# A nanobody against a Streptomycetaceae integrase

The target, an integrase from Streptomycetaceae or possibly one domain of it: MSSYDFPDDLLQAQRAWYTAYRQLAQEKNPAQTTVLRRTLQRLSVRIATHPYWATIPGRAPAARMALKQQTWAPETEEARR

The starting binder, a 125-residue nanobody: DVQLVESGGGLVQPGGSLRLSCAASGFVFNIYKMGWFRQAPGKEREFIGAIDWGGGSAYYAISERGRFTISRDNSKNTLYLQMNSLRPEDTAVYYCAAQEFGDRSFTNEEDVDYWGQGTLVTVSS

Co-folded model of the target and the binder:
């Protein structure tokens, strides 16, 4: 199993992305839906363009998958400091 | 447009309790660190405490000694401050504050992204 030392700001951005994604799935207010979609877009760009990826050889598909796997679970409240 | 609107301020006797609310809109509340500051007359705004996003834990300025409790309800986009054992020196305008992601210290005004307008709490006999 690969072990990556992701920067805290990258971890938080991906966790925030999942949090917003789950909220969008339940949201009924069109104004809030617009805010959520824009937030997801901004977070996607921040994650994709993060400088950390330049430290990983190639296109870093394993590292990108590891980031998603480490951060998708909703049980991360105590880890979000 | 982002709005933070505090409510629940007023006049209360020493030893009493008061619960402040902060209604948030215009941003994704669930990914913001939220907190409370206060400003007594003639003094600088001071940090009271903050609560991390996603239902994270709260932390407080040491001077509060456990009299204040911060909580949040993400389903209502609302931040709360429960104040107990109030003293005249707690008289101040209380401000709601927000920081996206909560990835920096929240104890300084410079780290806050959005501020509310404030609600006045007066503790007097």

The site is mostly helical. In the binder's CDR1 loop, Val28 rests on target Leu36 and Thr39, Asn30 hydrogen-bonds to target Gln23, and Ile31 lies against target Ala16 and Thr19. Trp53 in CDR2 covers target Arg15, Ala16 and Thr19. In CDR3, Glu100 forms salt bridges with target Arg42 and Arg46, while Phe101 leans on target Leu43 and Arg46.

Numbering runs sequentially along each chain and follows no antibody scheme. All structures and effects on binding here are computed predictions, not laboratory measurements.

## CDR2 and the edge of CDR1

Problem 1. Binder Trp53 spreads its ring over target Arg15, Ala16 and Thr19. Does changing tryptophan 53 to valine strengthen predicted binding?

Solution. No, it stays roughly where it was, and the start remains the running best. Valine trades those contacts for target Arg80, and binder Asp103 comes near the like-charged target Asp9. The gains and losses may cancel.

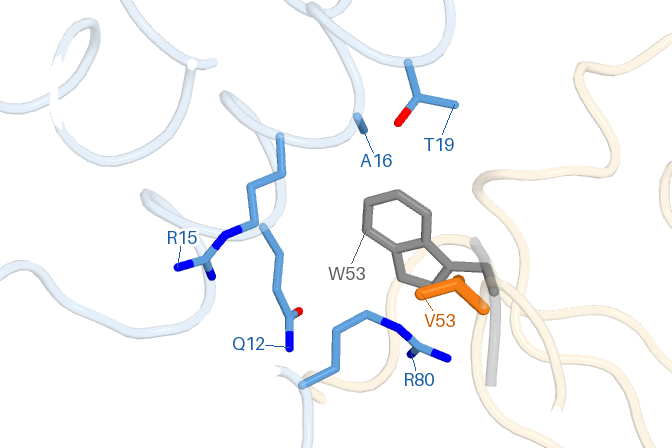
Tryptophan 53 to valine, with the old side chain gray, the new one orange, and target residues including Arg15, Thr19 and Arg80 blue. The close-ups each come from a single predicted structure, whose polar contacts are dashed; the text follows the consensus of the predictions, so the two can differ.

Problem 2. Binder Gly26 grazes target Val35, Phe27 brushes target Gln32 and Val35, and Gly55 has no steady partner. With glycine 26 to arginine, phenylalanine 27 to leucine and glycine 55 to leucine, would the modelled binder hold more firmly?

Solution. No, less firmly, and it has no reliable placement on the target. This round cannot separate the three changes.

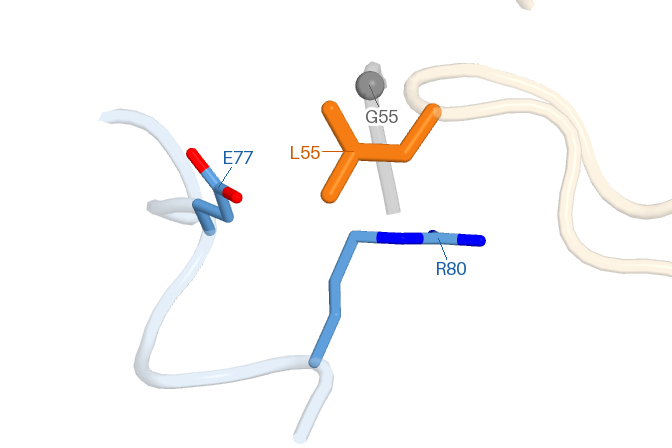
Glycine 55 to leucine, with target Glu77 and Arg80.

Problem 3. Consider binder Gly26 alone, just within reach of target Val35. Is glycine 26 to proline likely to strengthen binding?

Solution. No, it is predicted to weaken it, and the pose becomes uncertain. Glycine permits backbone angles that other residues resist, and the loop may need them.

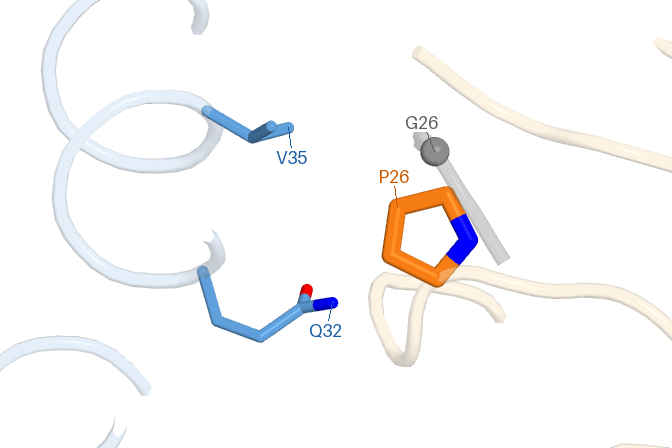
Glycine 26 to proline, with target Gln32 and Val35.

Problem 4. Binder Asp52 makes no lasting target contact. Judge aspartate 52 to serine: does predicted binding drop?

Solution. No, it climbs, and this becomes the running best. Ser52 settles against target Glu77. Removing a negative charge plausibly makes that acidic residue easier to approach.

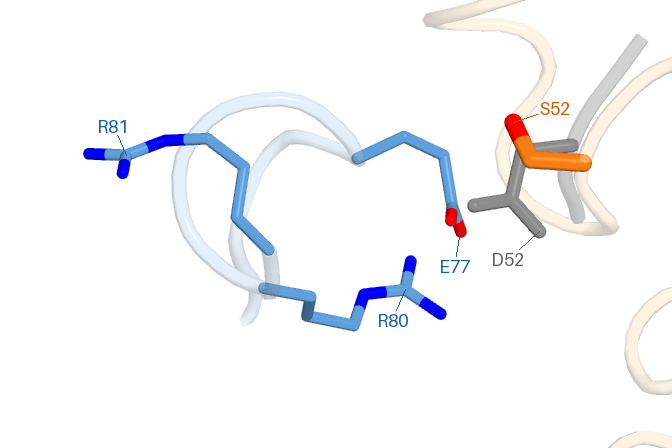
Aspartate 52 to serine, with target Glu77, Arg80 and Arg81.

Problem 5. Binder Gly55 now skims target Glu77. What is glycine 55 to arginine likely to do to binding?

Solution. It is predicted to diminish it. Arg55 forms salt bridges with target Asp8 and Glu75, but the binder sits differently. The new charge pairs may not repay the loss of the earlier arrangement.

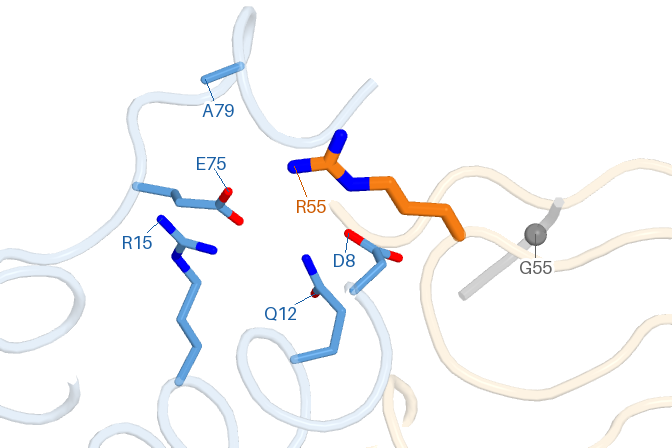
Glycine 55 to arginine, with target Asp8 and Glu75 and the old binder laid onto the new pose.

## CDR1 and CDR3 against the helices

Problem 6. Binder Val28 rests on target Leu36 and Thr39. Would one expect valine 28 to isoleucine to bind less well than the running best?

Solution. Yes, far weaker binding is expected, and no dependable pose emerges. Isoleucine adds only one carbon. Its shape may fit poorly, but the contacts do not explain so large a loss.

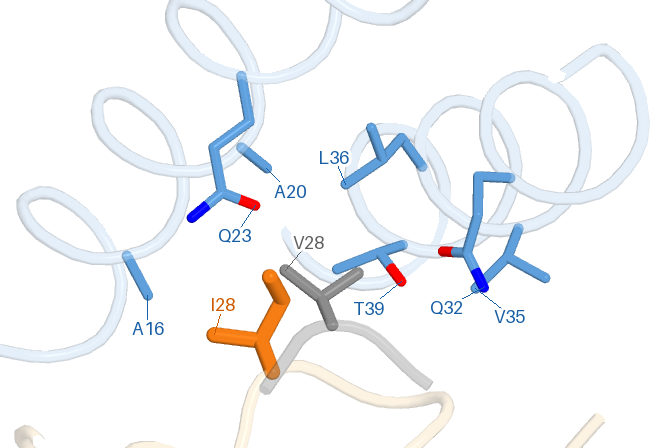
Valine 28 to isoleucine, with target Val35, Leu36 and Thr39.

Problem 7. Binder Phe101 now lies among target Gln12, Ala13, Ala16, Leu43 and Arg46. Does phenylalanine 101 to asparagine strengthen the predicted hold?

Solution. No, it gets much weaker, and the binder cannot be placed with confidence. A small polar amide probably cannot replace the ring's broad packing in this design.

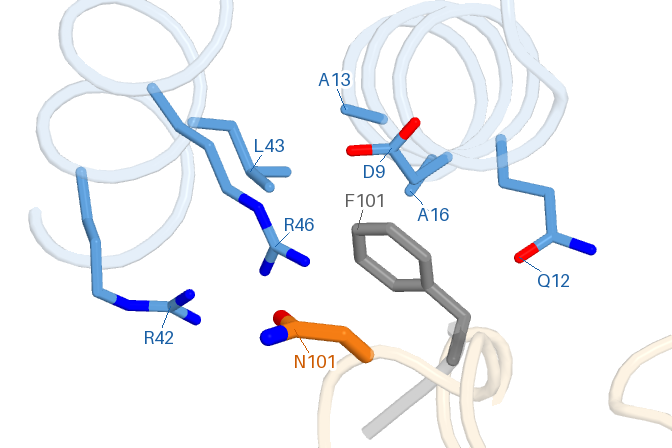
Phenylalanine 101 to asparagine, laid onto the earlier pose, with target Ala13, Leu43 and Arg46.

Problem 8. Binder Asn30 hydrogen-bonds to target Gln23. With asparagine 30 to serine, would the modelled binder hold more firmly?

Solution. Yes, more firmly, and Ser30 joins Ser52 in the running best. The bond to target Gln23 survives, so the shorter side chain perhaps makes it with less crowding.

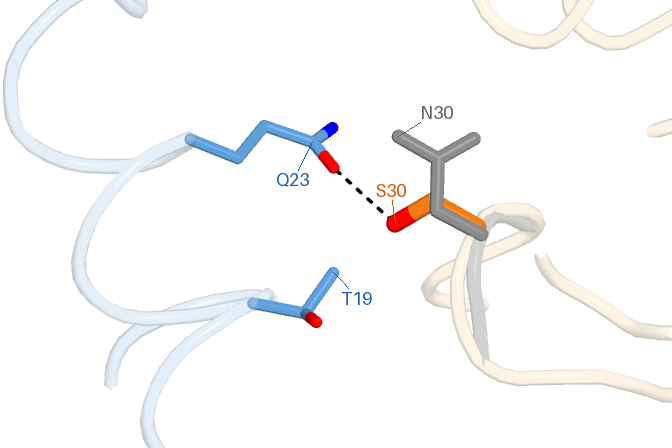
Asparagine 30 to serine, with target Thr19 and Gln23.

Problem 9. Binder Ile31 presses on target Ala16 and Thr19. Is isoleucine 31 to threonine likely to strengthen binding?

Solution. No, it is predicted to weaken it greatly. Thr31 only grazes target Ala16, Thr39 and Leu43, and the binder shifts. Its Val28, Ser30 and Trp53 lose target Leu36, Gln23 and Arg15, respectively. New contacts, including a salt bridge from binder Asp103 to target Arg46, do not compensate. Isoleucine's nonpolar bulk seems to keep its neighbors seated.

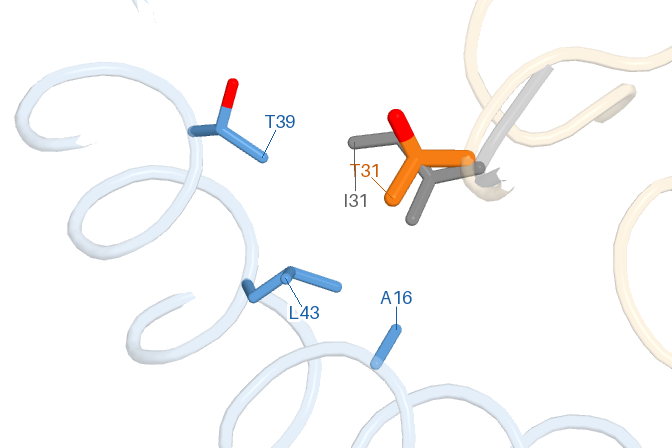
Isoleucine 31 to threonine, with target Ala16, Thr39 and Leu43 and the old binder laid onto the new pose.

Problem 10. Binder Val28 meets target Val35, Leu36 and Thr39, Gly56 brushes target Glu77, and Asp103 sits near the like-charged target Asp8. Judge valine 28 to isoleucine, glycine 56 to aspartate and aspartate 103 to tyrosine together: does predicted binding drop?

Solution. Yes, steeply, leaving the pose unresolved. Ile28 is damaging alone in round 6 and may suffice here, so we learn little about the other two changes.

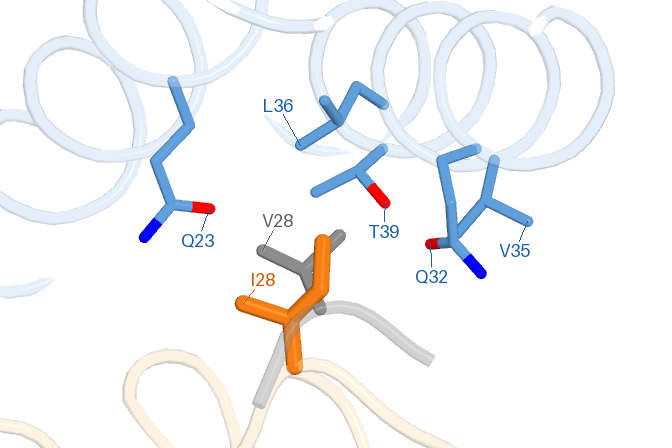
Valine 28 to isoleucine, with target Gln23, Leu36 and Thr39.

## Along the target helix from Gln12 to Gln23

Problem 11. Binder Trp53 now hydrogen-bonds to target Gln12 while covering target Arg15, Ala16 and Thr19. What is tryptophan 53 to histidine likely to do?

Solution. Predicted binding diminishes. Like valine in round 1, histidine leaves the helix for target Arg80. Valine's neutral result belongs to an earlier design, and with its added hydrogen bond, tryptophan may now be costlier to lose.

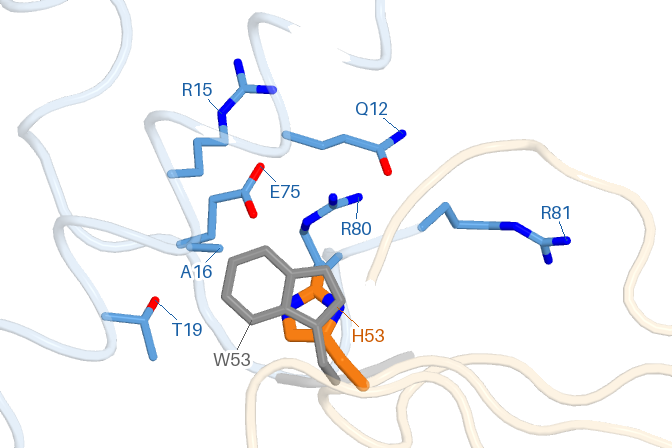
Tryptophan 53 to histidine, with target Gln12, Arg15 and Arg80.

Problem 12. Binder Ser30 hydrogen-bonds to target Gln23. Would one anticipate weaker binding from serine 30 to arginine?

Solution. Yes, far weaker binding is predicted, with no trustworthy pose. Serine does better here than asparagine, and arginine does poorly, which suggests that room is limited.

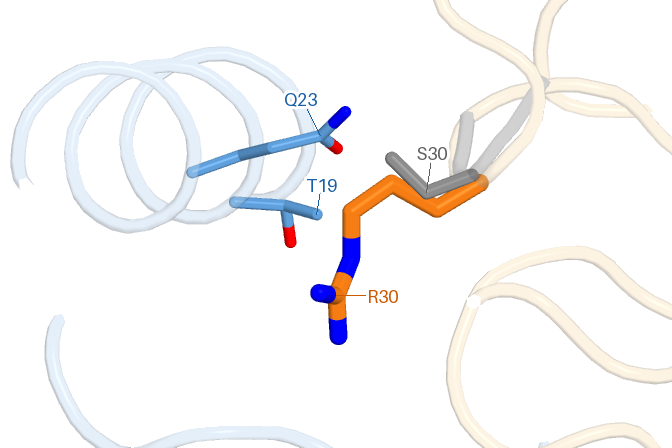
Serine 30 to arginine, laid onto the earlier pose, with target Thr19 and Gln23.

Problem 13. Binder Val28 touches target Val35, Leu36 and Thr39, Phe101 spans target Gln12, Ala13, Ala16, Leu43 and Arg46, and Asp103 lies near target Asp8. Do valine 28 to phenylalanine, phenylalanine 101 to serine and aspartate 103 to arginine together strengthen predicted binding?

Solution. Yes, and all three enter the running best. Phe28 reaches target Thr19, Ala20, Gln23 and Leu36. Ser101 makes a backbone hydrogen bond with target Arg46, and Arg103 lies against that same arginine despite their like charges. Elsewhere, binder Ile31 gains target Thr39, Gly54 bonds backbone to backbone with target Arg80, and Ser30 loses its bond to target Gln23.

A ring gained at 28 may offset the ring lost at 101, although no single change can take the credit. The losses in rounds 6 and 7 evidently do not rule out other residues in combination.

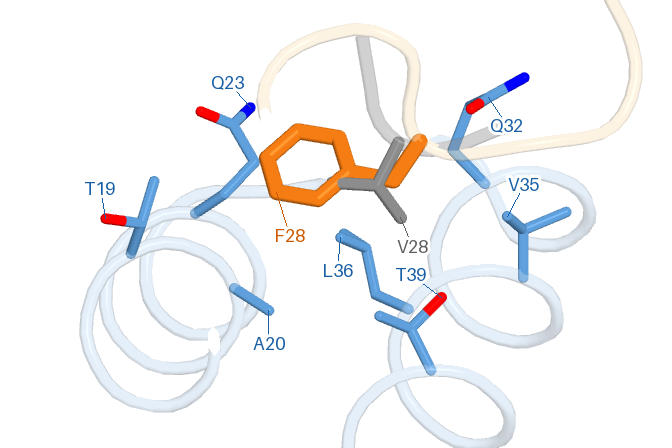
Valine 28 to phenylalanine, with target Thr19, Ala20, Gln23 and Leu36.

## The target's tail and the rim of the site

Problem 14. Binder Lys33 just reaches target Arg81. With lysine 33 to glutamine, would the modelled grip be firmer?

Solution. No, it is less firm. Gln33 finds no steady partner, and binder Ile31 loses target Thr39. Lysine may help position CDR1, since its own slight contact explains little.

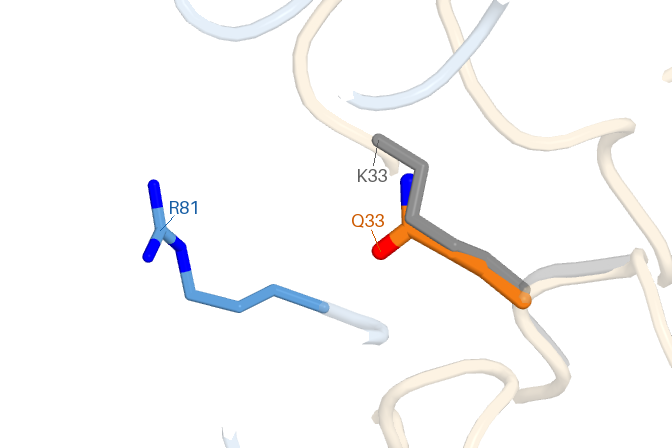
Lysine 33 to glutamine, with target Arg81.

Problem 15. Binder Gly102 lightly touches target Asp9, Gln12, Ala13 and Arg46. Is glycine 102 to valine likely to strengthen binding?

Solution. No, a large loss is predicted. Valine packs against target Gln12 and Ala13, but the pose shifts. Binder Ile31 loses target Thr39, and Trp53 loses its bond to target Gln12 and its packing on target Arg80. The added bulk probably wedges the binder out of place.

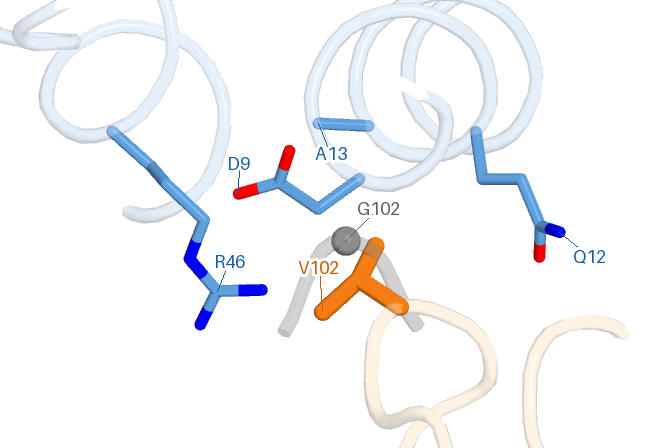
Glycine 102 to valine, with target Asp9, Gln12, Ala13 and Arg46.

Problem 16. Binder Gly26 still grazes target Val35. Judge glycine 26 to alanine: does predicted binding drop?

Solution. Yes, sharply, and no convincing pose remains. Alanine, proline and, in combination, arginine all fare poorly here, which points to a need for glycine's backbone freedom.

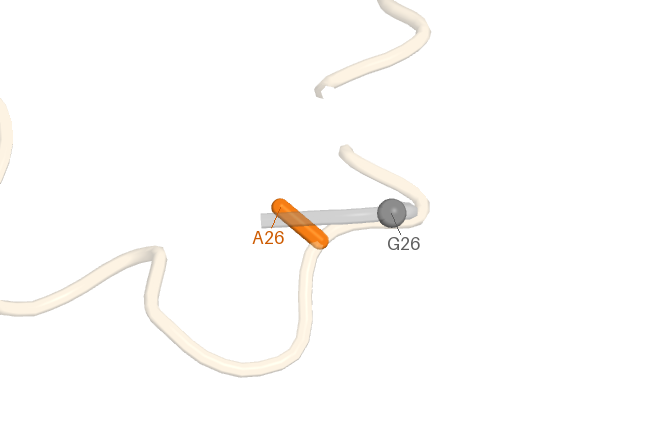
Glycine 26 to alanine, laid onto the earlier pose, with no target residue close enough to draw.

Problem 17. Return to binder Gly102, beside target Asp9, Gln12, Ala13 and Arg46. What is glycine 102 to aspartate likely to do?

Solution. It greatly diminishes predicted binding. Asp102 packs against target Arg46 and forms a salt bridge with it, but the backbone bonds from binder Ser101 to target Arg46 and binder Gly54 to target Arg80 disappear. As with valine, a side chain here seems to disrupt more than it adds.

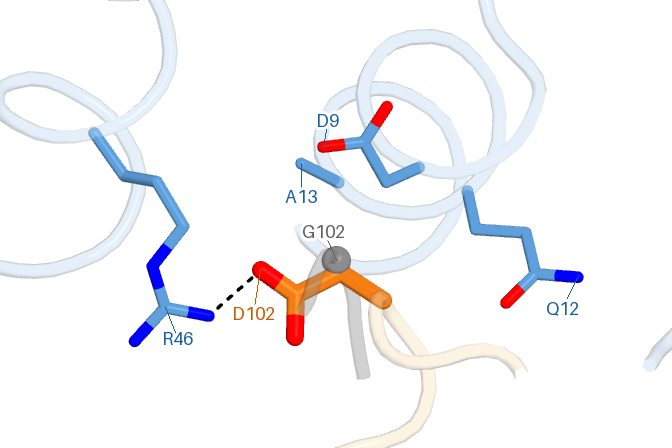
Glycine 102 to aspartate, with target Asp9 and Arg46.

Problem 18. Binder Ser52 now rests against target Arg81. Would one expect serine 52 to glutamine to bind less well than the running best?

Solution. Yes, much weaker binding is expected. Gln52 keeps no stable contact, and binder Ile31, Trp53 and Gly54 lose their links to target Thr39, Arg81 and Arg80, respectively. Serine outdoes both aspartate and glutamine, so a small neutral residue may best accommodate the target's tail.

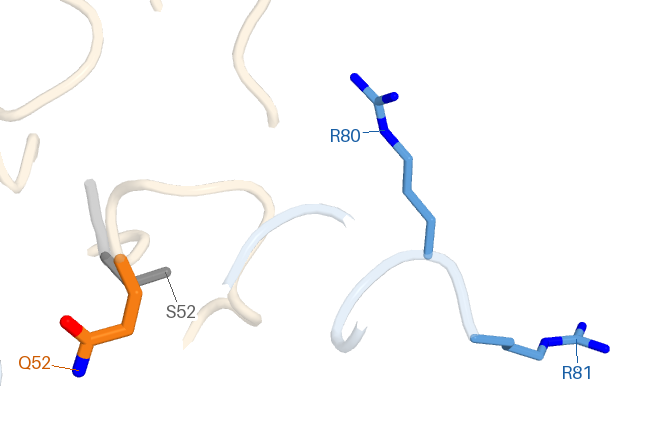
Serine 52 to glutamine, with target Arg80 and Arg81.

Problem 19. Binder Phe27 makes only glancing contact with target Val35. Does phenylalanine 27 to arginine strengthen predicted binding?

Solution. No, it gets far weaker, and the binder's placement is uncertain. Target contacts do not explain this, but the ring may support CDR1 from within.

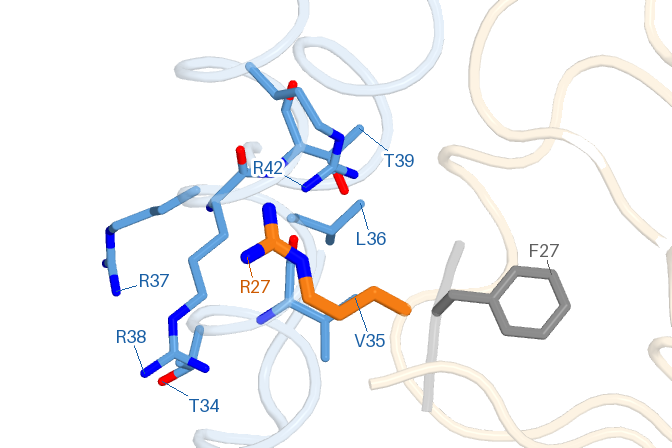
Phenylalanine 27 to arginine, laid onto the earlier pose, with target Val35, Arg38 and Arg42.

## The whole interface

The best design comes from round 13 and is predicted to bind far better than the start, with a confidently modelled interface. It carries valine 28 to phenylalanine, asparagine 30 to serine, aspartate 52 to serine, phenylalanine 101 to serine and aspartate 103 to arginine.

Its sequence: DVQLVESGGGLVQPGGSLRLSCAASGFFFSIYKMGWFRQAPGKEREFIGAISWGGGSAYYAISERGRFTISRDNSKNTLYLQMNSLRPEDTAVYYCAAQESGRRSFTNEEDVDYWGQGTLVTVSS

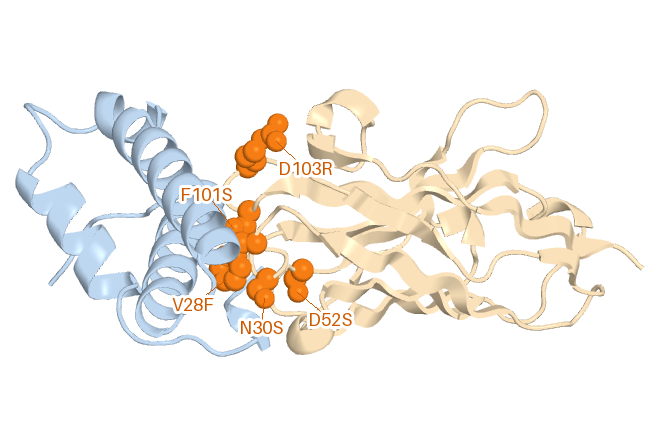
The final complex, with the target pale blue, the binder pale orange and side chains that differ from the start as orange spheres.

What does this target want? The predictions favor nonpolar bulk from binder Phe28, Ile31 and Trp53 over the helical patch around target Ala16, Thr19 and Leu36. Beside it, they favor an acidic Glu100 facing target Arg42 and Arg46, along with binder Ser101 and Arg103, which are supported only as a set with Phe28. They also prefer small binder residues at the margins: serine at 30, and serine at 52, where CDR2 meets target Arg81 and the Gly54 backbone bonds to target Arg80.

The predictions argue against replacing binder Gly26 or Gly102, placing long side chains at 30, 52 or 55, putting isoleucine at 28, or making position 31 polar. They favor keeping binder Phe27 and Lys33 despite their slight contacts, and they do not reward new salt bridges that come at the cost of the existing fit.